Minibinder variants against a DUF494 domain-containing protein

The target is a bacterial DUF494 domain-containing protein.

Target sequence: MLEQLRAAIVAVLNGANIGTFYPKERFSKNMNTLKEMYGQGEGIAGGYIRLKRRKRQNPYATRTTKTYTFDVVFLQSFVDDDSSQVAFEDAIDALDDAFAVDPLLSDLVDDLDDGDDTGLILDDQTPVMFCGVLCHQARMHLTVNVSS

Starting binder sequence: SNYRILNVEVRPEKNMSEKQAKEYEKALNAAAKKINKKGLDLQEQMQDMFGAVQALAKLAPDADFLATVELINLKTGKILPFQFESPQLKHN

Folding the sequences together gives this model.
């Protein structure tokens, strides 16, 4: 189940054509390897997901609900604190829009609800050095609910 | 570039004294001054600064610290903090 969830989430992220996303946190010191993994034009655009939390509930005697929370990290080469910041924030919206188009992850899940919120939720924006490249960074999360 | 490394701050997190953190801070600020004189673009400036932080992280593999590099935009005066976590630098 978890591997199918990782693949489905990454497929939605990659389908936005914003950058290359991986189902695991991946790092490289080698700049050529980094360009192969996350390269887009002259820079970097992409990210990864990581399971943060799994929660199980039995709201009925015969039914089990599992809630998975994934960290979603998006990185894009930093150019400036003006135009590339605006482009980065527009890209964050586009990534969330991709989940709005496929809100059940191709019928794999019940919903993407996290209380009153849904879809890809922005937690923080903090620039970072990633594999030797200065990047804009968004740390987000995605909640997935599945019944059995 | 329109950017200059204004200051580097080191916060000890594990197996590092405040005195050691101040010594690293001094070394990194000295490196930042040299980097600022090179006439580099922003990515090159920060790559050189990253290399300096990484070199120190590898010299003390059992110590953890957080380096905060303050970058100033000379056109706007805006200060941008960039953080380097030493544990992440030791595994590359």
């Amino acid at each position: 189940m978890l591997e199918q969830l990782r693949a489905a989430i990454v497929a939605v992220l990659n389908g936005a054509n914003i950058g290359t996303f991986y189902p695991k946190e991946r790092f490289s010191k080698n700049m050529n390897t980094l360009k192969e993994m996350y390269g887009q034009g002259e820079g970097i655009a992409g990210g990864y997901i990581r399971l943060k939390r799994r929660k199980r509930q039995n709201p009925y005697a015969t039914r089990t609900t599992k809630t998975y929370t994934f960290d979603v990290v998006f990185l894009q080469s930093f150019v400036d604190d003006d135009s590339s910041q605006v482009a980065f924030e527009d890209a964050i919206d586009a990534l969330d829009d991709a989940f709005a188009v496929d809100p059940l992850l191709s019928d794999l899940v019940d919903d993407l609800d996290d209380g009153d919120d849904t879809g890809l939720i922005l937690d923080d924006q903090t620039p970072v050095m990633f594999c030797g490249v200065l990047c804009h960074q968004a740390r987000m999360h995605l909640t997935v609910n599945v019944s059995s | 570039s329109n950017y200059r490394i204004l200051n580097v701050e080191v916060r000890p997190e594990k197996n590092m004294s405040e005195k050691q953190a101040k010594e690293y801070e001094k070394a990194l600020n000295a490196a930042a001054k040299k980097i600022n004189k090179k006439g580099l673009d922003l990515q090159e400036q920060m790559q050189d600064m990253f290399g300096a932080v990484q070199a120190l992280a590898k010299l003390a593999p059992d110590a953890d610290f957080l380096a905060t590099v303050e970058l100033i935009n000379l056109k706007t005066g805006k200060i941008l903090p960039f953080q380097f976590e030493s544990p992440q630098l030791k595994h590359n």

All structures and binding effects described here are predicted by computation, not measured in a laboratory.

The first candidate carries Q43M/F50L/N92Y. In the starting binder, Gln43 hydrogen-bonds to the backbone of target Phe78 and Leu134, Phe50 rests against target Met129, and the Asn92 backbone hydrogen-bonds to target Lys29. With these edits, the binder is predicted to grip the target worse, and the start remains the parent sequence. No reliable bound arrangement emerges, and the three effects cannot be separated.

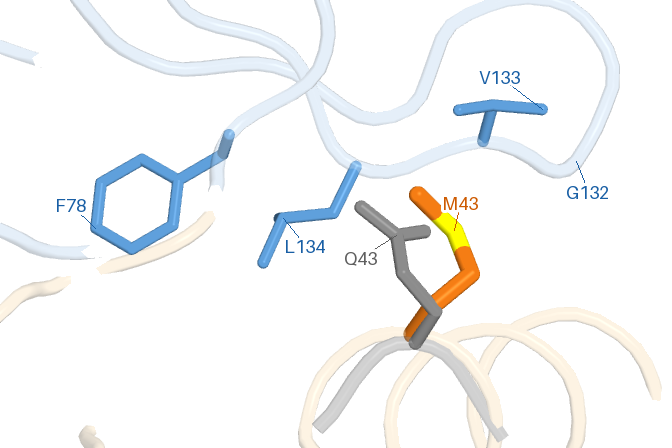
Q43M overlaid on the parent pose near target Phe78 and Leu134, with the old side chain gray, the new one orange and target residues blue. Only one of the repeated predictions is pictured each time, with dashes for its possible hydrogen bonds; the text counts only contacts that most of the models share.

F82K changes a residue in the binder's third strand that lies against target Pro127 and Leu134. Predicted binding deteriorates sharply versus the parent sequence. The pose is uncertain, but burying a charge against these nonpolar residues is probably costly.

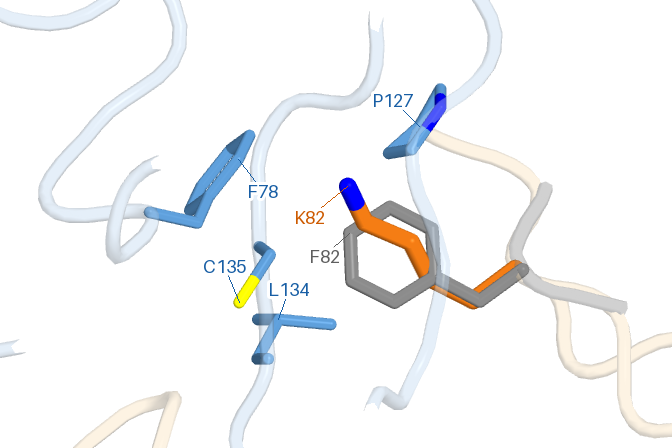
F82K overlaid on the parent pose near target Pro127 and Leu134.

Q43F/F50R/F84E replaces the binder's backbone-binding Gln43 and both phenylalanines that touch target Met129. These edits greatly weaken predicted affinity, leaving no dependable pose. Surrounding a methionine with charged groups may be unfavorable, though the bulk at position 43 could also contribute.

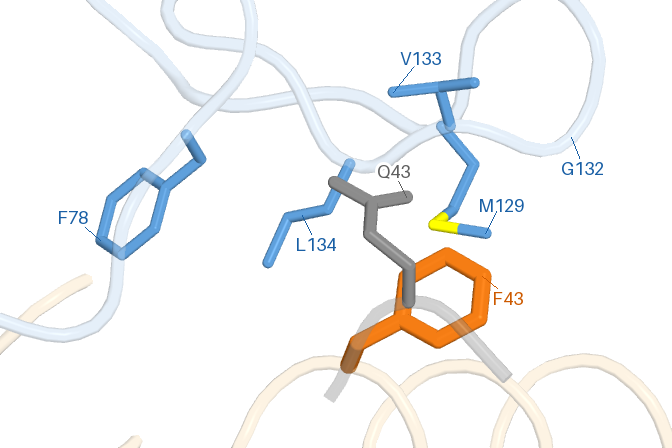
Q43F with target Phe78, Met129 and Leu134.

Q43L/M46L/L80K alters binder Gln43 along with Met46, which contacts target Met129 and Leu134, and Leu80, which contacts target Phe78 and Asp81. There is reason to expect weaker binding. The candidate cannot be placed with confidence, so disturbed packing around target Phe78 and Leu134 is only a possible explanation.

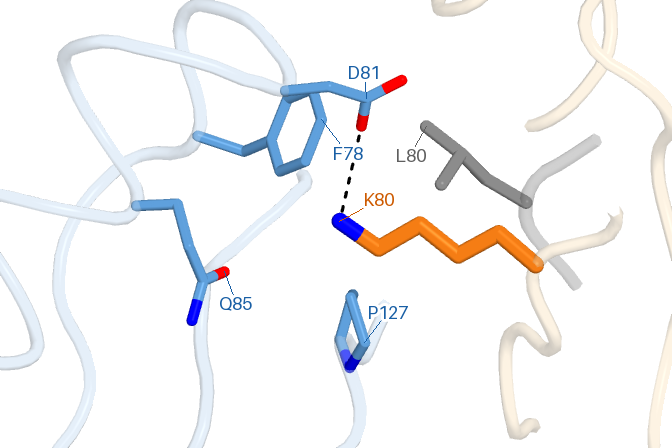
L80K with target Phe78, Asp81 and Pro127.

F82V puts a small, branched side chain in place of the binder ring that meets target Pro127 and Leu134. With F82V, the binder is predicted to grip better, and it becomes the parent sequence. Val82 keeps both contacts and adds target Val128. Valine is nonpolar and favors strands, and its smaller size may let the two chains sit closer.

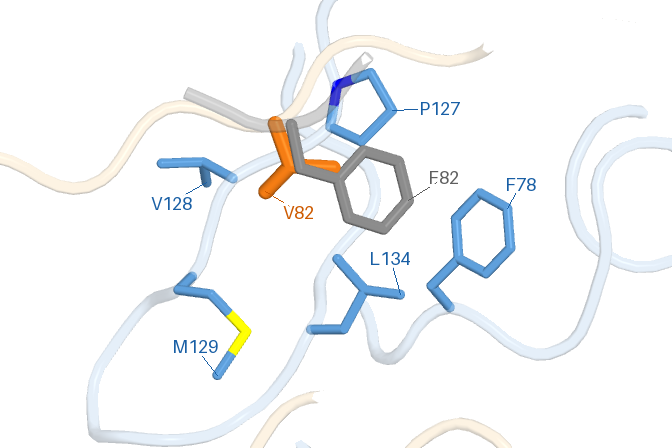
F82V with target Pro127, Val128 and Leu134.

Next is N7K/Q83H/F84I. Binder Asn7 has no stable target contact, Gln83 only grazes target Pro127, Val128 and Met129, and Phe84 leans on that methionine. Computed binding improves over the parent sequence, and all three edits carry forward.

His83 now lies against target Thr126 and forms backbone-to-backbone hydrogen bonds with target Pro127 and Met129. Ile84 keeps the methionine contact, binder Glu85 gains a salt bridge to target Arg139, and Lys7 remains unengaged. Better strand pairing is the likely benefit, although no single edit can be credited.

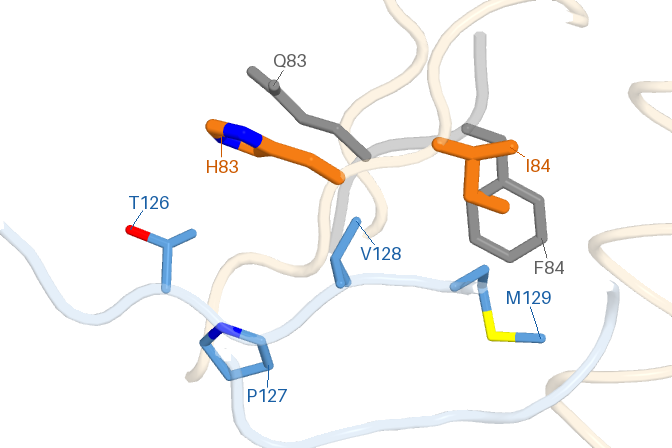
Q83H/F84I with target Thr126, Pro127, Val128 and Met129.

T76Y/P81V/E85Q changes binder Thr76, which brushes target Asp81, Pro81, which brushes target Thr126 and Pro127, and Glu85, the partner of target Arg139. The combination leaves predicted affinity about as it is and is not kept. The salt bridge disappears, as does the bond from binder Tyr3 to the target Asp81 backbone. New packing of binder Phe50 on target Met31 and binder Leu80 on target Pro127 may compensate.

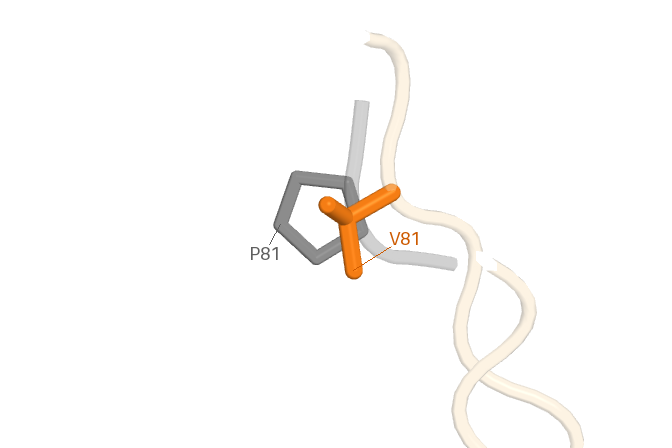
P81V, with no target residue near enough to draw.

Y3N shortens a first-strand binder residue that hydrogen-bonds to both the side chain and backbone of target Asp81. Binding is expected to be much weaker. Asn3 makes no lasting contact, and binder Asn73 and Leu80 also lose hold of the aspartate. Asparagine can form hydrogen bonds but probably lacks the reach needed here.

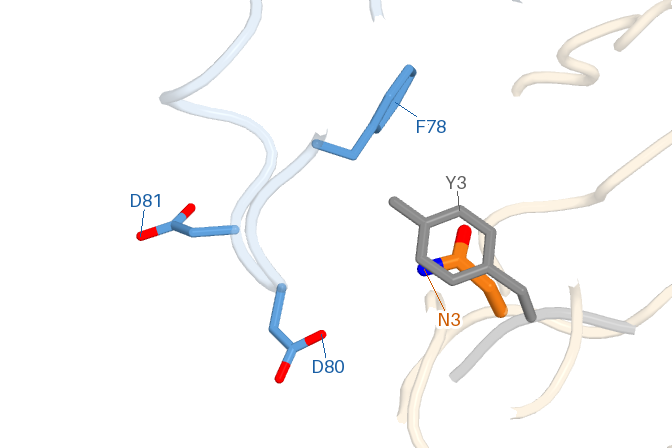
Y3N with target Phe78, Asp80 and Asp81.

V82M lengthens the binder side chain nestled against target Pro127, Val128 and Leu134. With V82M, the modelled grip is worse. Met82 trades target Val128 for Phe78, while binder Tyr3 and Gln43 each lose a hydrogen bond to the target backbone. The longer chain may nudge the binder out of position, suggesting that size matters here as well as hydrophobicity.

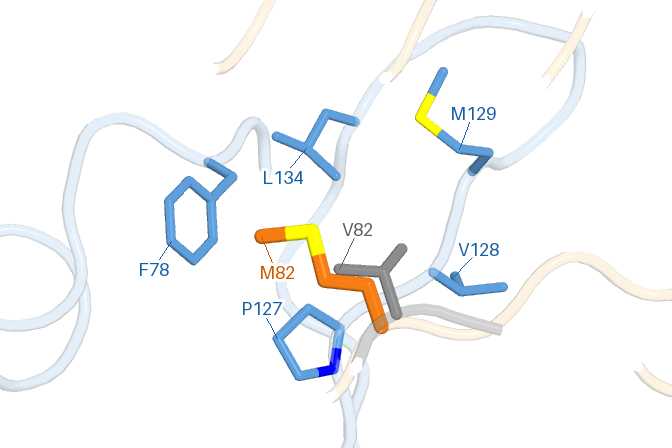
V82M with target Phe78, Pro127, Val128 and Leu134.

Q43I/M46R/E85T replaces two binder helix residues that touch target Leu134, plus the glutamate paired with target Arg139. Predicted binding falls far below that of the parent sequence, and no trustworthy pose is found. Arg46 may bring charge into a nonpolar patch, while the other edits remove groups that made polar contacts.

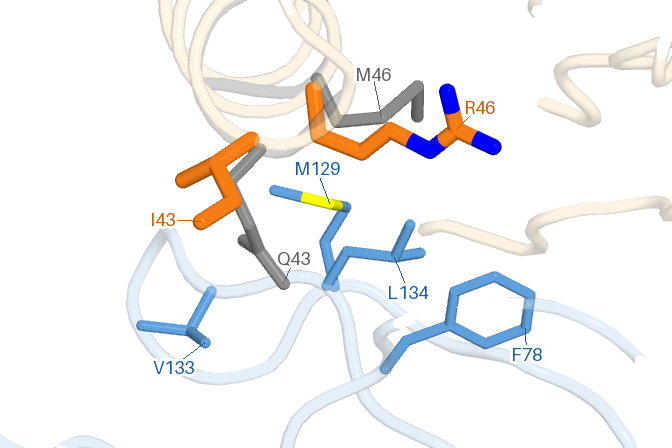
Q43I/M46R overlaid on the parent pose near target Phe78, Met129 and Leu134.

L89E adds a negative charge at a binder loop position with no persistent target contact. The edit weakens predicted affinity. Glu89 only skims target Lys29, and binder Tyr3 and Asn73 lose their hydrogen bonds to target Asp81. The local contacts do not explain that change elsewhere in the interface.

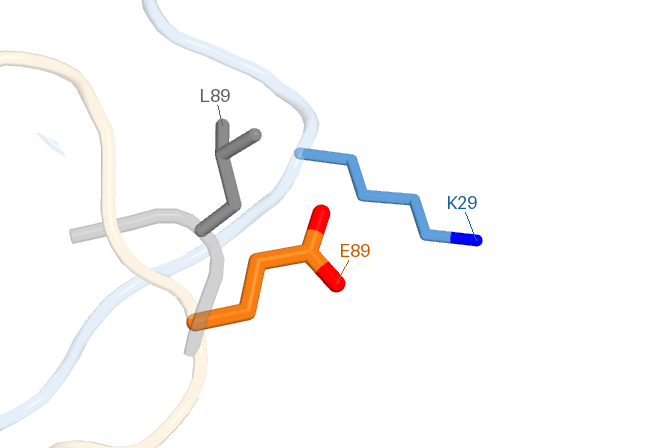
L89E with target Lys29.

Y3S/T76K/L89D changes binder Tyr3, bonded to target Asp81, Thr76, lightly touching the same residue, and the unengaged Leu89. There is reason to expect that this makes binding weaker. Ser3 loses contact, Lys76 forms a salt bridge with target Asp82, and Asp89 grazes target Ser28. The new charge pair apparently cannot offset the other changes.

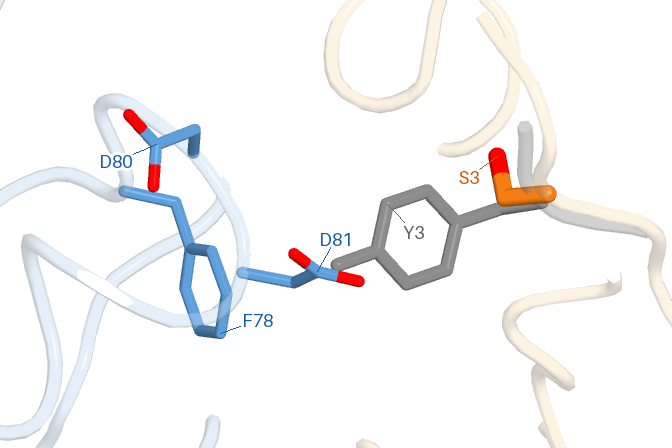
Y3S with target Phe78, Asp80 and Asp81.

Q47N/V82W/H83S edits binder Gln47, in marginal contact with target Met129 and Gly132, together with Val82 and His83, which run along target Thr126 to Met129. With these edits, the binder is predicted to grip far worse. Its placement is unresolved, but tryptophan may be too large, consistent with valine outperforming phenylalanine and methionine.

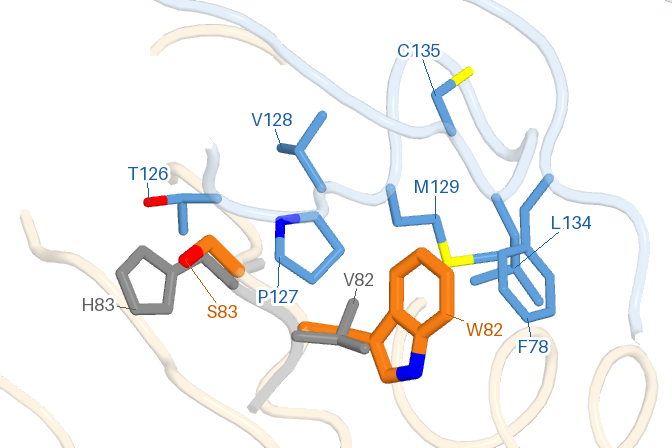
V82W/H83S with target Thr126, Pro127, Met129 and Leu134.

Y3N/V82W/H83I changes the same two binder strand positions and the tyrosine that holds target Asp81. Computed binding deteriorates steeply versus the parent sequence, with no convincing pose. Y3N is already damaging alone, so this candidate says little about the other two edits.

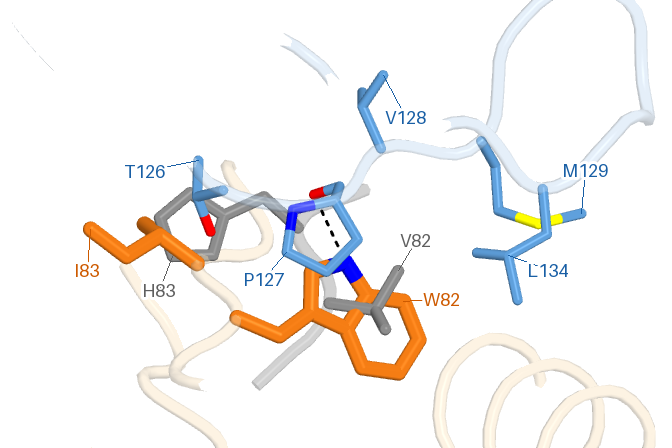
V82W/H83I with target Thr126, Pro127, Val128 and Met129.

R11K/H83Q/Q88Y replaces binder Arg11, which has no regular target partner, His83, paired with the target backbone, and Gln88, which rests on target Phe27. Predicted affinity is essentially unchanged, and the parent sequence stays. Gln83 preserves the backbone bonds and the target Thr126 contact and adds a hydrogen bond to target Arg139, while Lys11 and Tyr88 are unengaged. The pairing therefore seems not to require histidine.

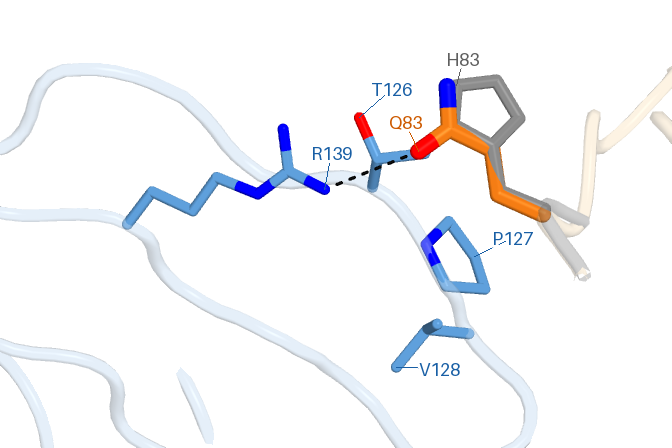
H83Q with target Thr126, Pro127 and Arg139.

L42S places a small polar residue where the binder's second helix meets target Phe78 and Leu134. Weaker binding is expected. Ser42 still touches target Phe78 and hydrogen-bonds to target Asp80, but the Leu134 contact goes, as do the bonds from binder Tyr3 and Asn73 to target Asp81. The added polar contacts appear to be a poor exchange for leucine's nonpolar bulk.

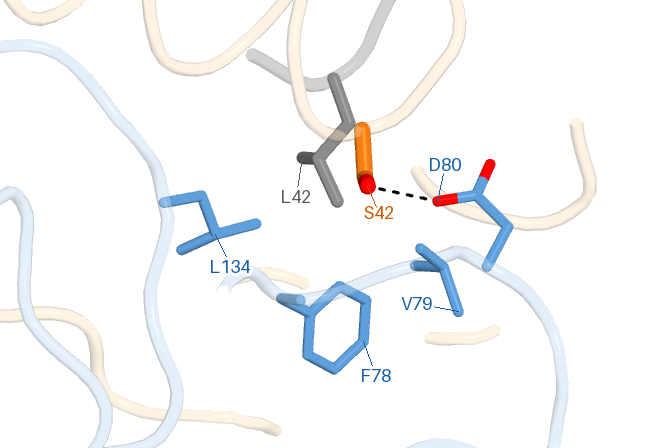
L42S with target Phe78, Asp80 and Leu134.

M46Y/L80A/E85A enlarges binder Met46, which sits against target Met129 and Leu134, and trims Leu80 and Glu85, which contact target Asp81 and Arg139 respectively. With this set, the modelled grip is far worse, and no pose is well supported. Crowding by tyrosine and lost contacts at the alanines are both plausible causes.

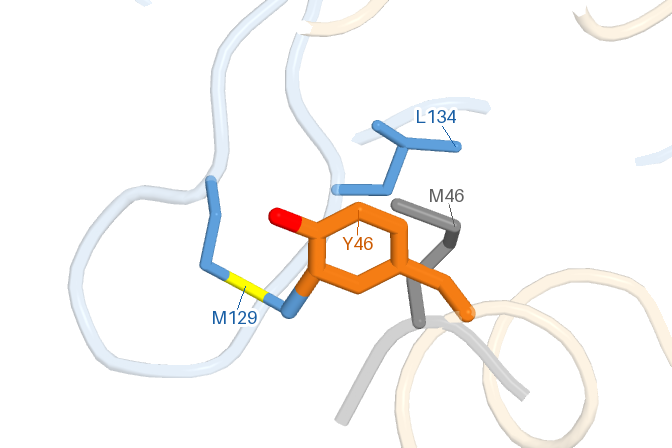
M46Y with target Met129 and Leu134.

Q43K/F50S/H91D changes binder Gln43, bonded to the backbone of target Phe78 and Leu134, Phe50, lying against target Met129 and Gly132, and His91, just reaching target Phe27 and Lys29. Predicted binding improves, and this candidate becomes the parent sequence.

Lys43 only brushes target Phe78, Ser50 retains target Met129, and Asp91 settles against target Phe27. Binder His83 gains target Val128, while binder Tyr3 loses its backbone bond to target Asp81 and Leu80 stops packing against that residue. With so much lost, the contacts do not readily explain the gain, and no edit is tested alone.

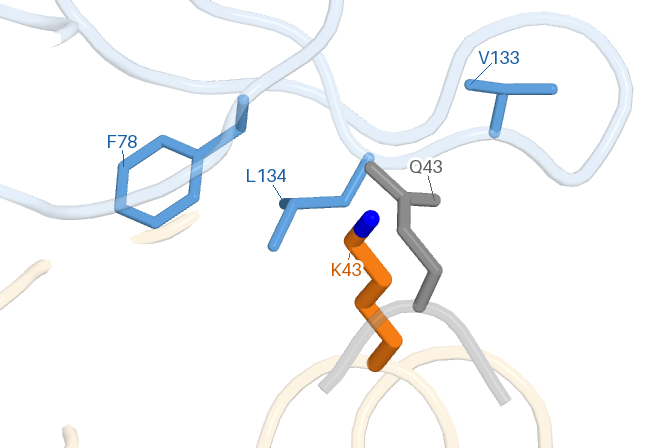
Q43K with target Phe78, Val133 and Leu134.

N92Q lengthens the binder's C-terminal residue, which has no stable target contact in the parent sequence. The edit leaves predicted affinity about the same and is not kept. Gln92 reaches target Lys29, but a contact from a presumably mobile chain end may be worth little.

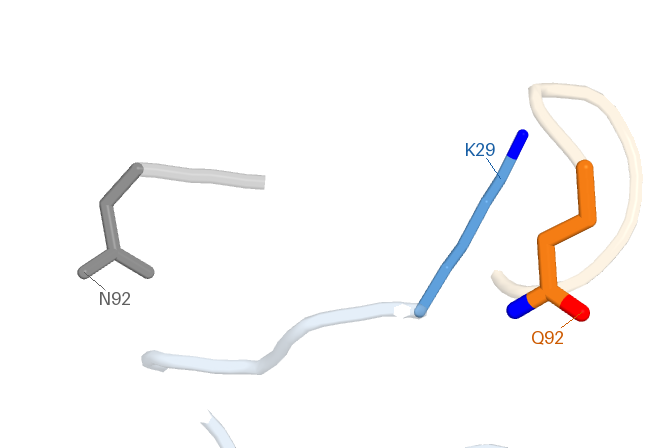
N92Q beside target Lys29, with the parent binder overlaid on the new pose.

The best design overall carries N7K/Q43K/F50S/F82V/Q83H/F84I/H91D. It is predicted to bind far better than the start, and its interface is modelled with confidence.

Final binder sequence: SNYRILKVEVRPEKNMSEKQAKEYEKALNAAAKKINKKGLDLKEQMQDMSGAVQALAKLAPDADFLATVELINLKTGKILPVHIESPQLKDN

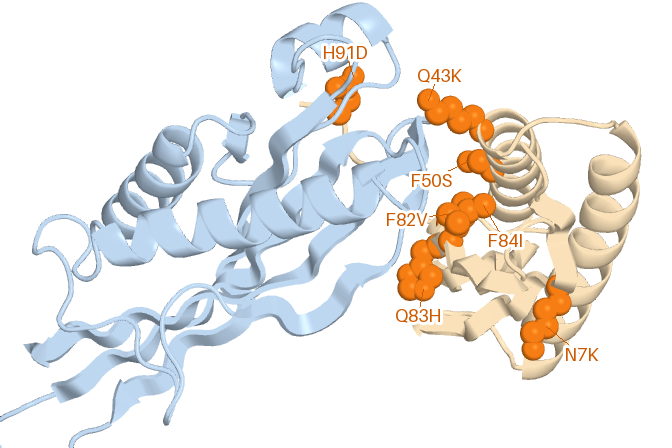
The final complex, with the target pale blue, the binder pale orange and side chains that differ from the start as orange spheres.

The predictions favor a binder that lays a strand along target Thr126 to Met129. Binder position 82 does best with a compact nonpolar side chain, with valine ahead of phenylalanine, methionine and lysine. Position 83 supplies backbone hydrogen bonds as either histidine or glutamine, and Ile84 covers target Met129. Binder Glu85 pairs with target Arg139, though that bridge appears dispensable in at least one combination.

Beside this strand, the predictions favor nonpolar binder residues Leu42, Met46 and Leu80 over the patch formed by target Phe78, Met129 and Leu134, although only Leu42 is tested alone. They also favor the long reach of binder Tyr3 to target Asp81. Binder positions 43 and 50 accept lysine and serine when accompanied by Asp91, which contacts target Phe27.

The binder changes to avoid, on these predictions, are bulk or positive charge at 82, a short side chain at 3, a small polar one at 42 and glutamate at 89. Every combination that replaces Met46 also fares worse. A new hydrogen bond or salt bridge does not by itself signal a better design, particularly when Tyr3 loses its hold on target Asp81 entirely.